The target is a sugar phosphate isomerase/epimerase from Pseudomonadota, possibly just one domain of the protein. The site is a patch of loops and helices where hydrophobic side chains lie among charged ones, many of them acidic.

The target's sequence is: MDEPAVDLIACYWTLAGPYVFGEQDQSPWSFRERVEAAARAGYTGFGIKQADLRETLSRYSFAQMRKIFADNGIRYLELEALFGWYSTGGERARSDADRNLLLQAASELGAHHVKAAGDFDGRPAVVEHMRDEFQLLARQALDAGTQVTLEPIVISSVPDLDTALQVLGESAGAGGGLMLDSWHVTRGGMSLAQIAALPAGCIGGVELDDGTLQPVGSELEDTLNRRRLCGEGEFDLHGFIGAARAAGYQGPWGVEIISAEQRARSLQDAAQLSCQAAAALFGSSGC

Our starting design, a three-helix minibinder of 63 residues, is: MNKALMDRLRKLLKKFYGDSEGFDEMSDEEIKERAKEFYRIMYGNDEFIEEHFAAWLDIVAEY

Predicted complex (target, then binder):
Amino acid sequence: MDEPAVDLIACYWTLAGPYVFGEQDQSPWSFRERVEAAARAGYTGFGIKQADLRETLSRYSFAQMRKIFADNGIRYLELEALFGWYSTGGERARSDADRNLLLQAASELGAHHVKAAGDFDGRPAVVEHMRDEFQLLARQALDAGTQVTLEPIVISSVPDLDTALQVLGESAGAGGGLMLDSWHVTRGGMSLAQIAALPAGCIGGVELDDGTLQPVGSELEDTLNRRRLCGEGEFDLHGFIGAARAAGYQGPWGVEIISAEQRARSLQDAAQLSCQAAAALFGSSGC
Amino acid sequence: MNKALMDRLRKLLKKFYGDSEGFDEMSDEEIKERAKEFYRIMYGNDEFIEEHFAAWLDIVAEY
Repeated sequence: MDEPAVDLIACYWTLAGPYVFGEQDQSPWSFRERVEAAARAGYTGFGIKQADLRETLSRYSFAQMRKIFADNGIRYLELEALFGWYSTGGERARSDADRNLLLQAASELGAHHVKAAGDFDGRPAVVEHMRDEFQLLARQALDAGTQVTLEPIVISSVPDLDTALQVLGESAGAGGGLMLDSWHVTRGGMSLAQIAALPAGCIGGVELDDGTLQPVGSELEDTLNRRRLCGEGEFDLHGFIGAARAAGYQGPWGVEIISAEQRARSLQDAAQLSCQAAAALFGSSGC
Repeated sequence: MNKALMDRLRKLLKKFYGDSEGFDEMSDEEIKERAKEFYRIMYGNDEFIEEHFAAWLDIVAEY
């Protein structure tokens, strides 16, 4: 058992710990504690959210963070999330501050990707403008030694695969790519056949989670509290993984468990249970 | 706070919180406070600055 069968990323929210959306944005667990717990559980990737990154940098230098990653066998870094990248005015100023932070960290730490999404304010997709702005963002990501991934989310301004592909345009495989999350793919009714047919290089990242096929409660309740560990829900995760592989995806697999149950777990259990569940989807030695 | 903006905010809040919350019966002041709550949930509490929320409201007012 010298190397894992696949590389798994402990996405930020999986190990963020007890928090309340809208009141707390930072994990109560330190950067080192979370990295060490992820490594002990078998993760080889780690995710950081922009607000938690700001707090971490108040306590750790980039050099210290690199050493902690190296000492714990972390080979993949996810940075998230960038919103408002196509906005103007005050919204753009907020977005640019996050962009600068995330791209600096990507360059210093060697990020696999920086995750971006549309916005949730009801504005329509303005595809030509979004494509122009995303092209610039993708070029900036390349210059920082990473890529930017765009996540289709049905309730956002980038609600489906077709819109995301139009926004990506020529940046796909050239600093840009899709971020495909099994939750949003399933809740958005996105076609696994369409995913399997995507050109090589188009998928920049993949995230795994599970859930029931019927939504539970309001959009906020369902999306923020009701995800399940892989294999504990009803999603066709094997079909989803197969589709991504058919499209040529060979990167690490994020594990993003956003739920009240996960938030109530100890750090060790959150890491161990989430990693074991996701690894089982790929088979392991001794299984 | 104009009527069109407040109608759009109610529509947005119903989309995410569900229809049973009674947003149509709330005062405009209550709607604004619920919109701030939504903003903090979606974009982060540490990102909340009154000027950023005001800029966000300008976006909502346009659509």

Nobody has measured binding here; every structure and outcome is a computational prediction. Each trial makes substitutions in the binder and is compared with the reference, the best design up to that point.

We begin with M42I/E47D. The binder's Met42, in helix 2, rests on the target's Phe120, while Glu47, in the following loop, forms a salt bridge with the target's Arg54. The modelled interaction gets much weaker, and no reliable binding arrangement emerges. Branched isoleucine may fit poorly where flexible methionine lay, or the shorter aspartate may fall short of the arginine.

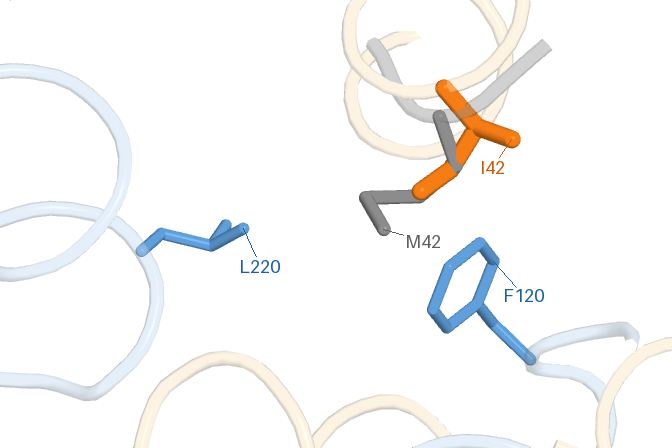
M42I overlaid on the reference pose near Phe120 and Leu220, with the old side chain in gray, the new in orange and target residues in blue. Only one of the repeated predictions is pictured each time, with dashes for its possible hydrogen bonds; only those that persist from model to model count as bonds in the text.

Trial 2 is I41S/H52Y/I59S/Y63R. Ile41 touches the target's Phe21 and Leu220, His52 its Arg94, Ile59 its Glu91 and Arg123, and the terminal Tyr63 its Arg123 and Pro124. Computed binding stays about level. The serines lose contacts, Tyr52 still meets Arg94, and Arg63 makes a salt bridge and a backbone hydrogen bond with the target's Asp121, though it lies near the like-charged Arg123. Gains and losses perhaps cancel.

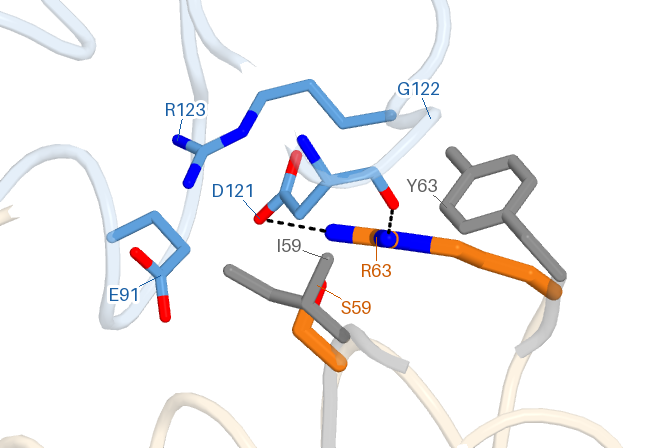
Y63R and I59S beside the target's Glu91, Asp121 and Arg123, with the old binder overlaid on the new pose.

Next comes K15R/E25K/I41S/Y63R. In helix 1, Lys15 lies against the target's Ile155; the binder's Glu25 has no lasting partner, and Ile41 and Tyr63 sit as before. This is expected to hurt badly, and the placement becomes uncertain. I41S and Y63R were tolerated a moment ago, so suspicion falls on the charge reversal at 25, on K15R, or on the different combination.

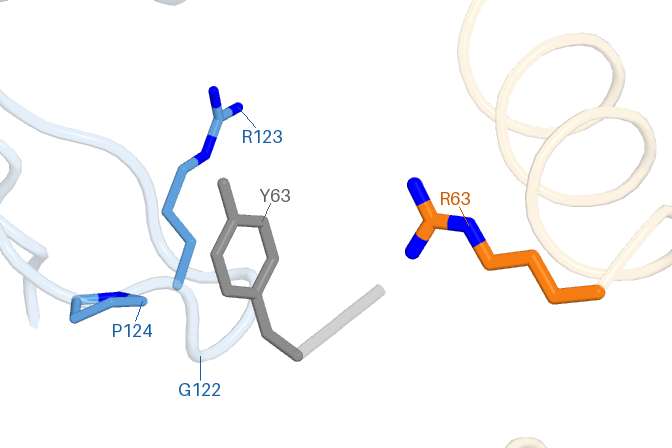
Y63R overlaid on the reference pose near the target's Gly122, Arg123 and Pro124.

Trial 4 combines L12F/Y39F/Y43W/Y63H. Leu12 touches the target's Asp121, Tyr39 grazes its Glu91 and Arg94, and Tyr63 meets its Arg123 and Pro124. Tyr43 nestles against the target's Phe83 and Phe120, hydrogen bonding to Asp119 and the Phe120 backbone. Computed binding drops sharply, with no dependable pose. Tryptophan is bulkier and lacks tyrosine's hydroxyl, making position 43 a plausible cause among the four.

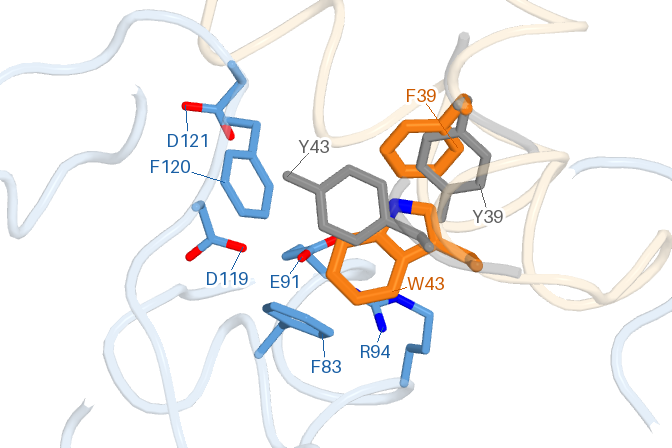
Y43W and Y39F overlaid on the reference pose, near the target's Phe83, Arg94, Asp119 and Phe120.

Now take D46Y/Y63L. The loop residue Asp46 touches the target's Ala51 and the like-charged Asp25, while Tyr63 rests on its Arg123 and Pro124. The variant is expected to be a weaker binder. Tyr46 hydrogen bonds to the target's Asp98, Leu63 finds no steady partner, and the binder shifts, with His52, Ala55 and Trp56 losing contacts. The new bonds apparently cannot make up for unseating helix 3.

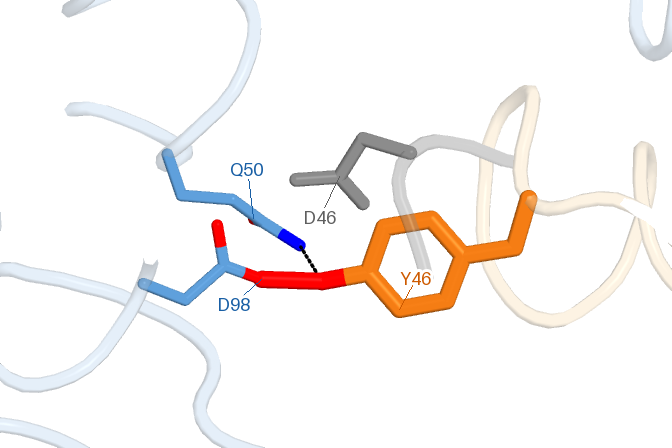
D46Y with the target's Gln50 and Asp98, the old binder overlaid on the new pose.

Trial 6 is F16M/I59V. At the end of helix 1, Phe16 contacts the target's Phe120, Ile155, Glu219 and Leu220, with backbone-to-backbone hydrogen bonds to the last two. Ile59, in helix 3, lies on the target's Glu91 and Arg123. The modelled interaction gets stronger, and this becomes the reference.

Met16 gives up Phe120 but keeps the rest, and Val59 keeps its partners. The binder's Phe38 now reaches Leu220, while Arg40 and Tyr63 gain hydrogen bonds to the target's backbone. Slimmer side chains may let the binder settle more snugly, though we cannot credit either substitution alone.

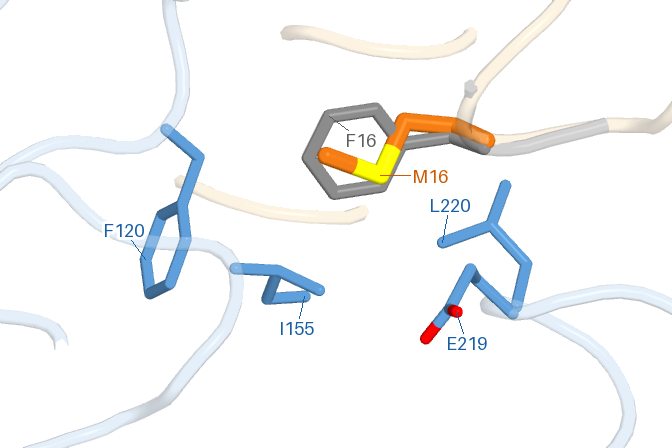
F16M among the target's Phe120, Ile155, Glu219 and Leu220.

From there we try Y17L/F38Y. Tyr17 leans on the target's Leu220, and Phe38 on both Phe120 and Leu220. Computed binding goes far down, and the complex is no longer convincingly defined. An added hydroxyl may be costly in these hydrophobic surroundings, or leucine may fill the tyrosine's place poorly.

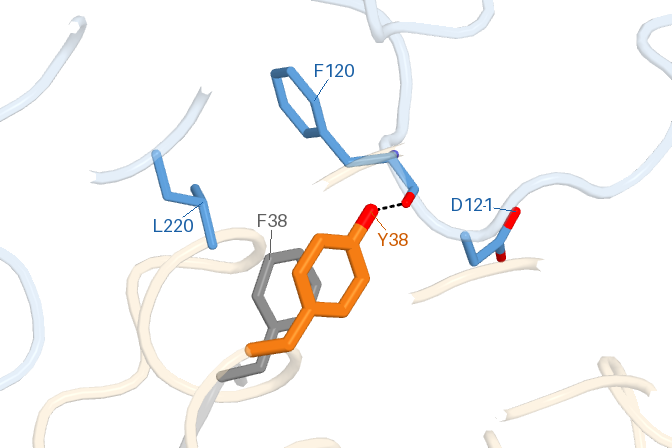
F38Y with the target's Phe120, Asp121 and Leu220.

Trial 8 brings A4I/S20D/R40K/D46S. Arg40, in helix 2, touches the target's Gly22 and hydrogen bonds to its backbone; the other three have no steady contact in this reference. The set is expected to help, and all four are carried forward.

Lys40 stays on Gly22 without the hydrogen bond, Ser46 brushes the target's Asp25, and Ile4 and Asp20 make no lasting contact. Tyr63 also loses its bond to the target's Asp121 backbone, so the contacts hardly explain the gain. Removing a negative charge near Asp25 is one possibility.

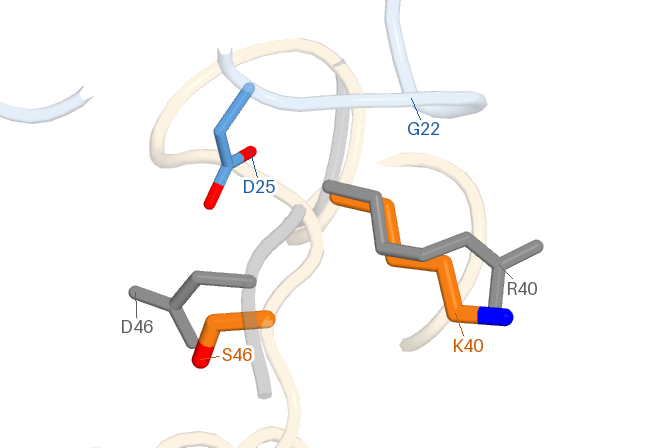
R40K and D46S near the target's Gly22 and Asp25.

Then we have F38P/G44S/W56F/V59L. Phe38 sits on the target's Phe120 and Leu220, Gly44 skims its Asp25, Trp56 covers its Asp121, and Val59 meets its Glu91 and Arg123. We get what is expected to be a much weaker binder, without a trustworthy pose. Proline is the natural suspect, since it removes an aromatic ring and tends to break helices, but it is not tested alone.

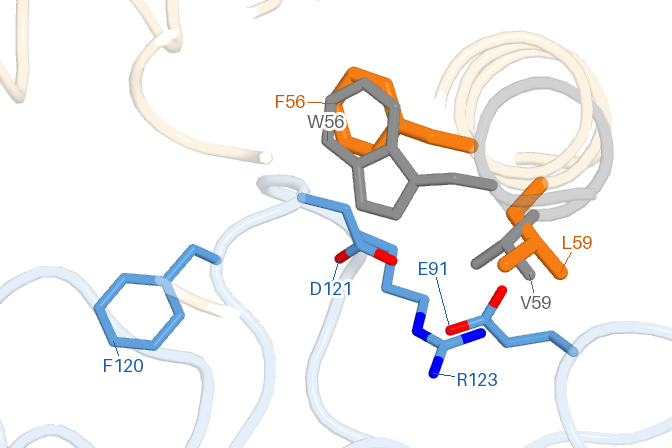
V59L and W56F near the target's Glu91, Phe120, Asp121 and Arg123.

Trial 10 is L12N/Y17N/Y43H/N45K. Leu12 and Tyr17 touch the target's Asp121 and Leu220 respectively, and Tyr43 holds its Phe83, Asp119 and Phe120. Asn45 hydrogen bonds along the target's loop at Gly22, Glu23 and Asp25. The modelled interaction weakens greatly, leaving the binder's position unresolved. Hydrophobic packing and precisely spaced hydrogen bonds are probably sacrificed together.

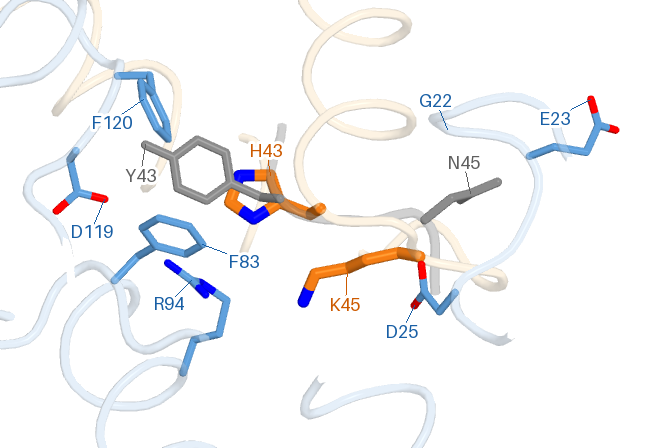
Y43H and N45K overlaid on the reference pose, near the target's Gly22, Glu23, Asp25, Asp119 and Phe120.

In helix 3, consider I49V/A55D. Ile49 has no steady target contact, and Ala55 sits against the target's Gly90. Computed binding goes down. Asp55 still touches Gly90 and Ser46 gains a hydrogen bond to the target's Asp25, but Val59 loses Arg123. A carboxylate may be unwelcome so close to the target's Glu91.

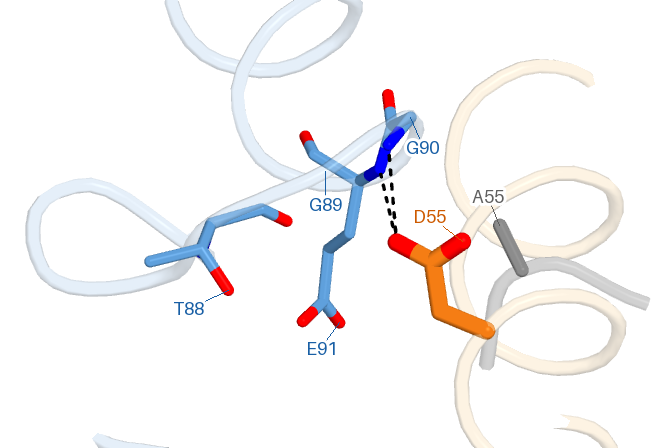
A55D beside the target's Thr88, Gly89, Gly90 and Glu91.

Trial 12 makes K15R/M16N/I49V/V59L. Lys15 grazes the target's Ile155 and Glu219, while Met16 rests on Ile155 and bonds through its backbone to Glu219 and Leu220. Ile49 has no partner, and Val59 touches the target's Glu91 and Arg123. Together these are expected to hurt.

Arg15 contacts Ile155 and bonds to the target's Val154 backbone, and Leu59 keeps valine's partners. Asn16, however, holds only Leu220, losing Ile155 and the Glu219 bond. That suggests a short polar side chain suits this spot poorly.

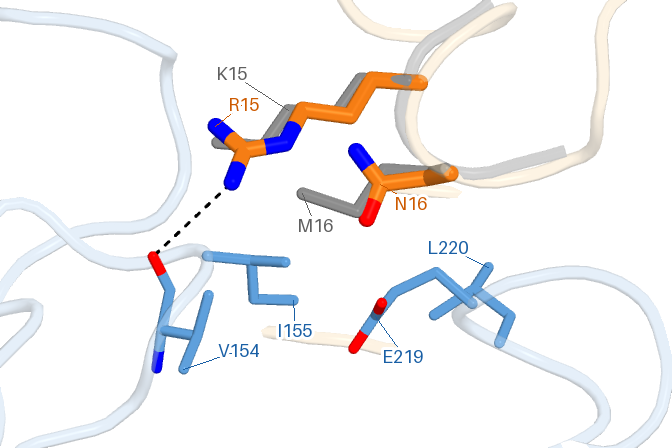
M16N and K15R with the target's Val154, Ile155, Glu219 and Leu220.

Next is H52Y/L57Q, both in helix 3. His52 lies on the target's Arg94, and Leu57 makes no steady contact. The modelled interaction becomes far weaker. The binder shifts, Tyr52 leaves Arg94 and only skims the target's Asp121, and Tyr43 and Asn45 lose hydrogen bonds. Since H52Y was tolerated in trial 2, albeit in different company, Gln57 may be disturbing the binder's own packing.

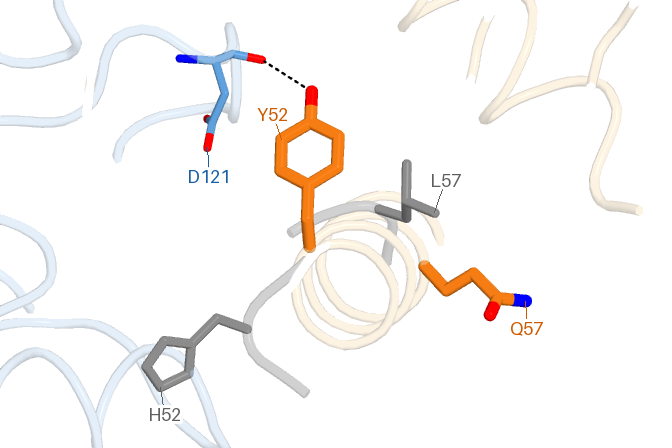
H52Y and L57Q with the target's Asp121, the old binder overlaid on the new pose.

Trial 14 pairs I31V/A55D. Ile31, in helix 2, has no lasting target contact, and Ala55 faces the target's Gly90. The result is expected to be a weaker binder. Asp55 stays on Gly90, and the contacts show no clear change. Two declines with A55D, each alongside a different mild substitution, point toward the aspartate without proving it responsible.

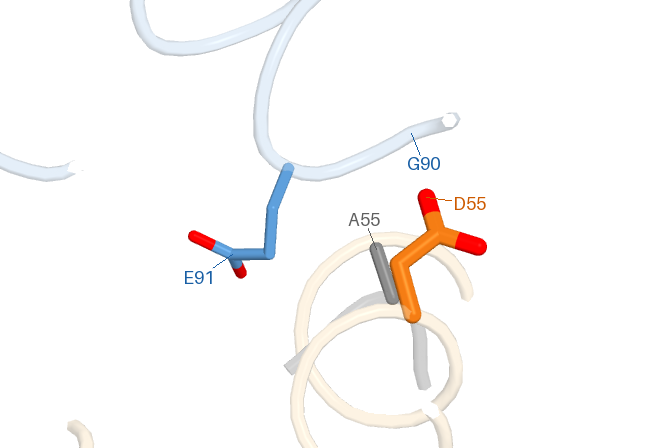
A55D next to the target's Gly90 and Glu91.

The best design is therefore the one from trial 8, carrying A4I/F16M/S20D/R40K/D46S/I59V. It is expected to be a stronger binder than the start, and its interface is predicted with confidence.

Its sequence is: MNKILMDRLRKLLKKMYGDDEGFDEMSDEEIKERAKEFYKIMYGNSEFIEEHFAAWLDVVAEY

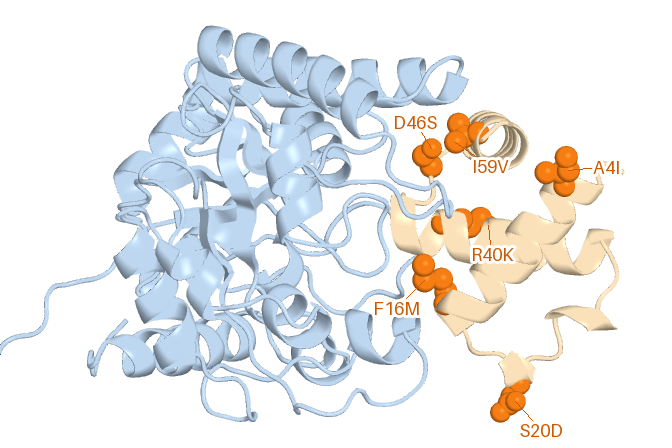
The whole final complex, target in pale blue and binder in pale orange, with side chains that differ from the start as orange spheres.

So what does this target want? The predictions favor hydrophobic cover for its Phe120, Ile155 and Leu220, supplied by the binder's Met16, Tyr17, Phe38 and Met42, with the backbone at 16 bonding to the target's Glu219 and Leu220. They favor keeping Tyr43, which combines ring packing with hydrogen bonding at the target's Asp119 and Phe120, and Asn45, which grips the loop around its Gly22. In helix 3, they favor a small uncharged residue at 55, a compact hydrophobic one at 59, and Trp56 against the target's Asp121. Positions 41 and 63 seem more negotiable.

Since substitutions always came in groups, the cautions are inferences. The predictions argue against aspartate at 55, a bulky ring at 46, a short polar residue at 16, proline or a hydroxyl at 38, and replacing Tyr43. They also suggest care with hydrophobic residues such as Leu57, which may support the binder's fold without ever touching the target.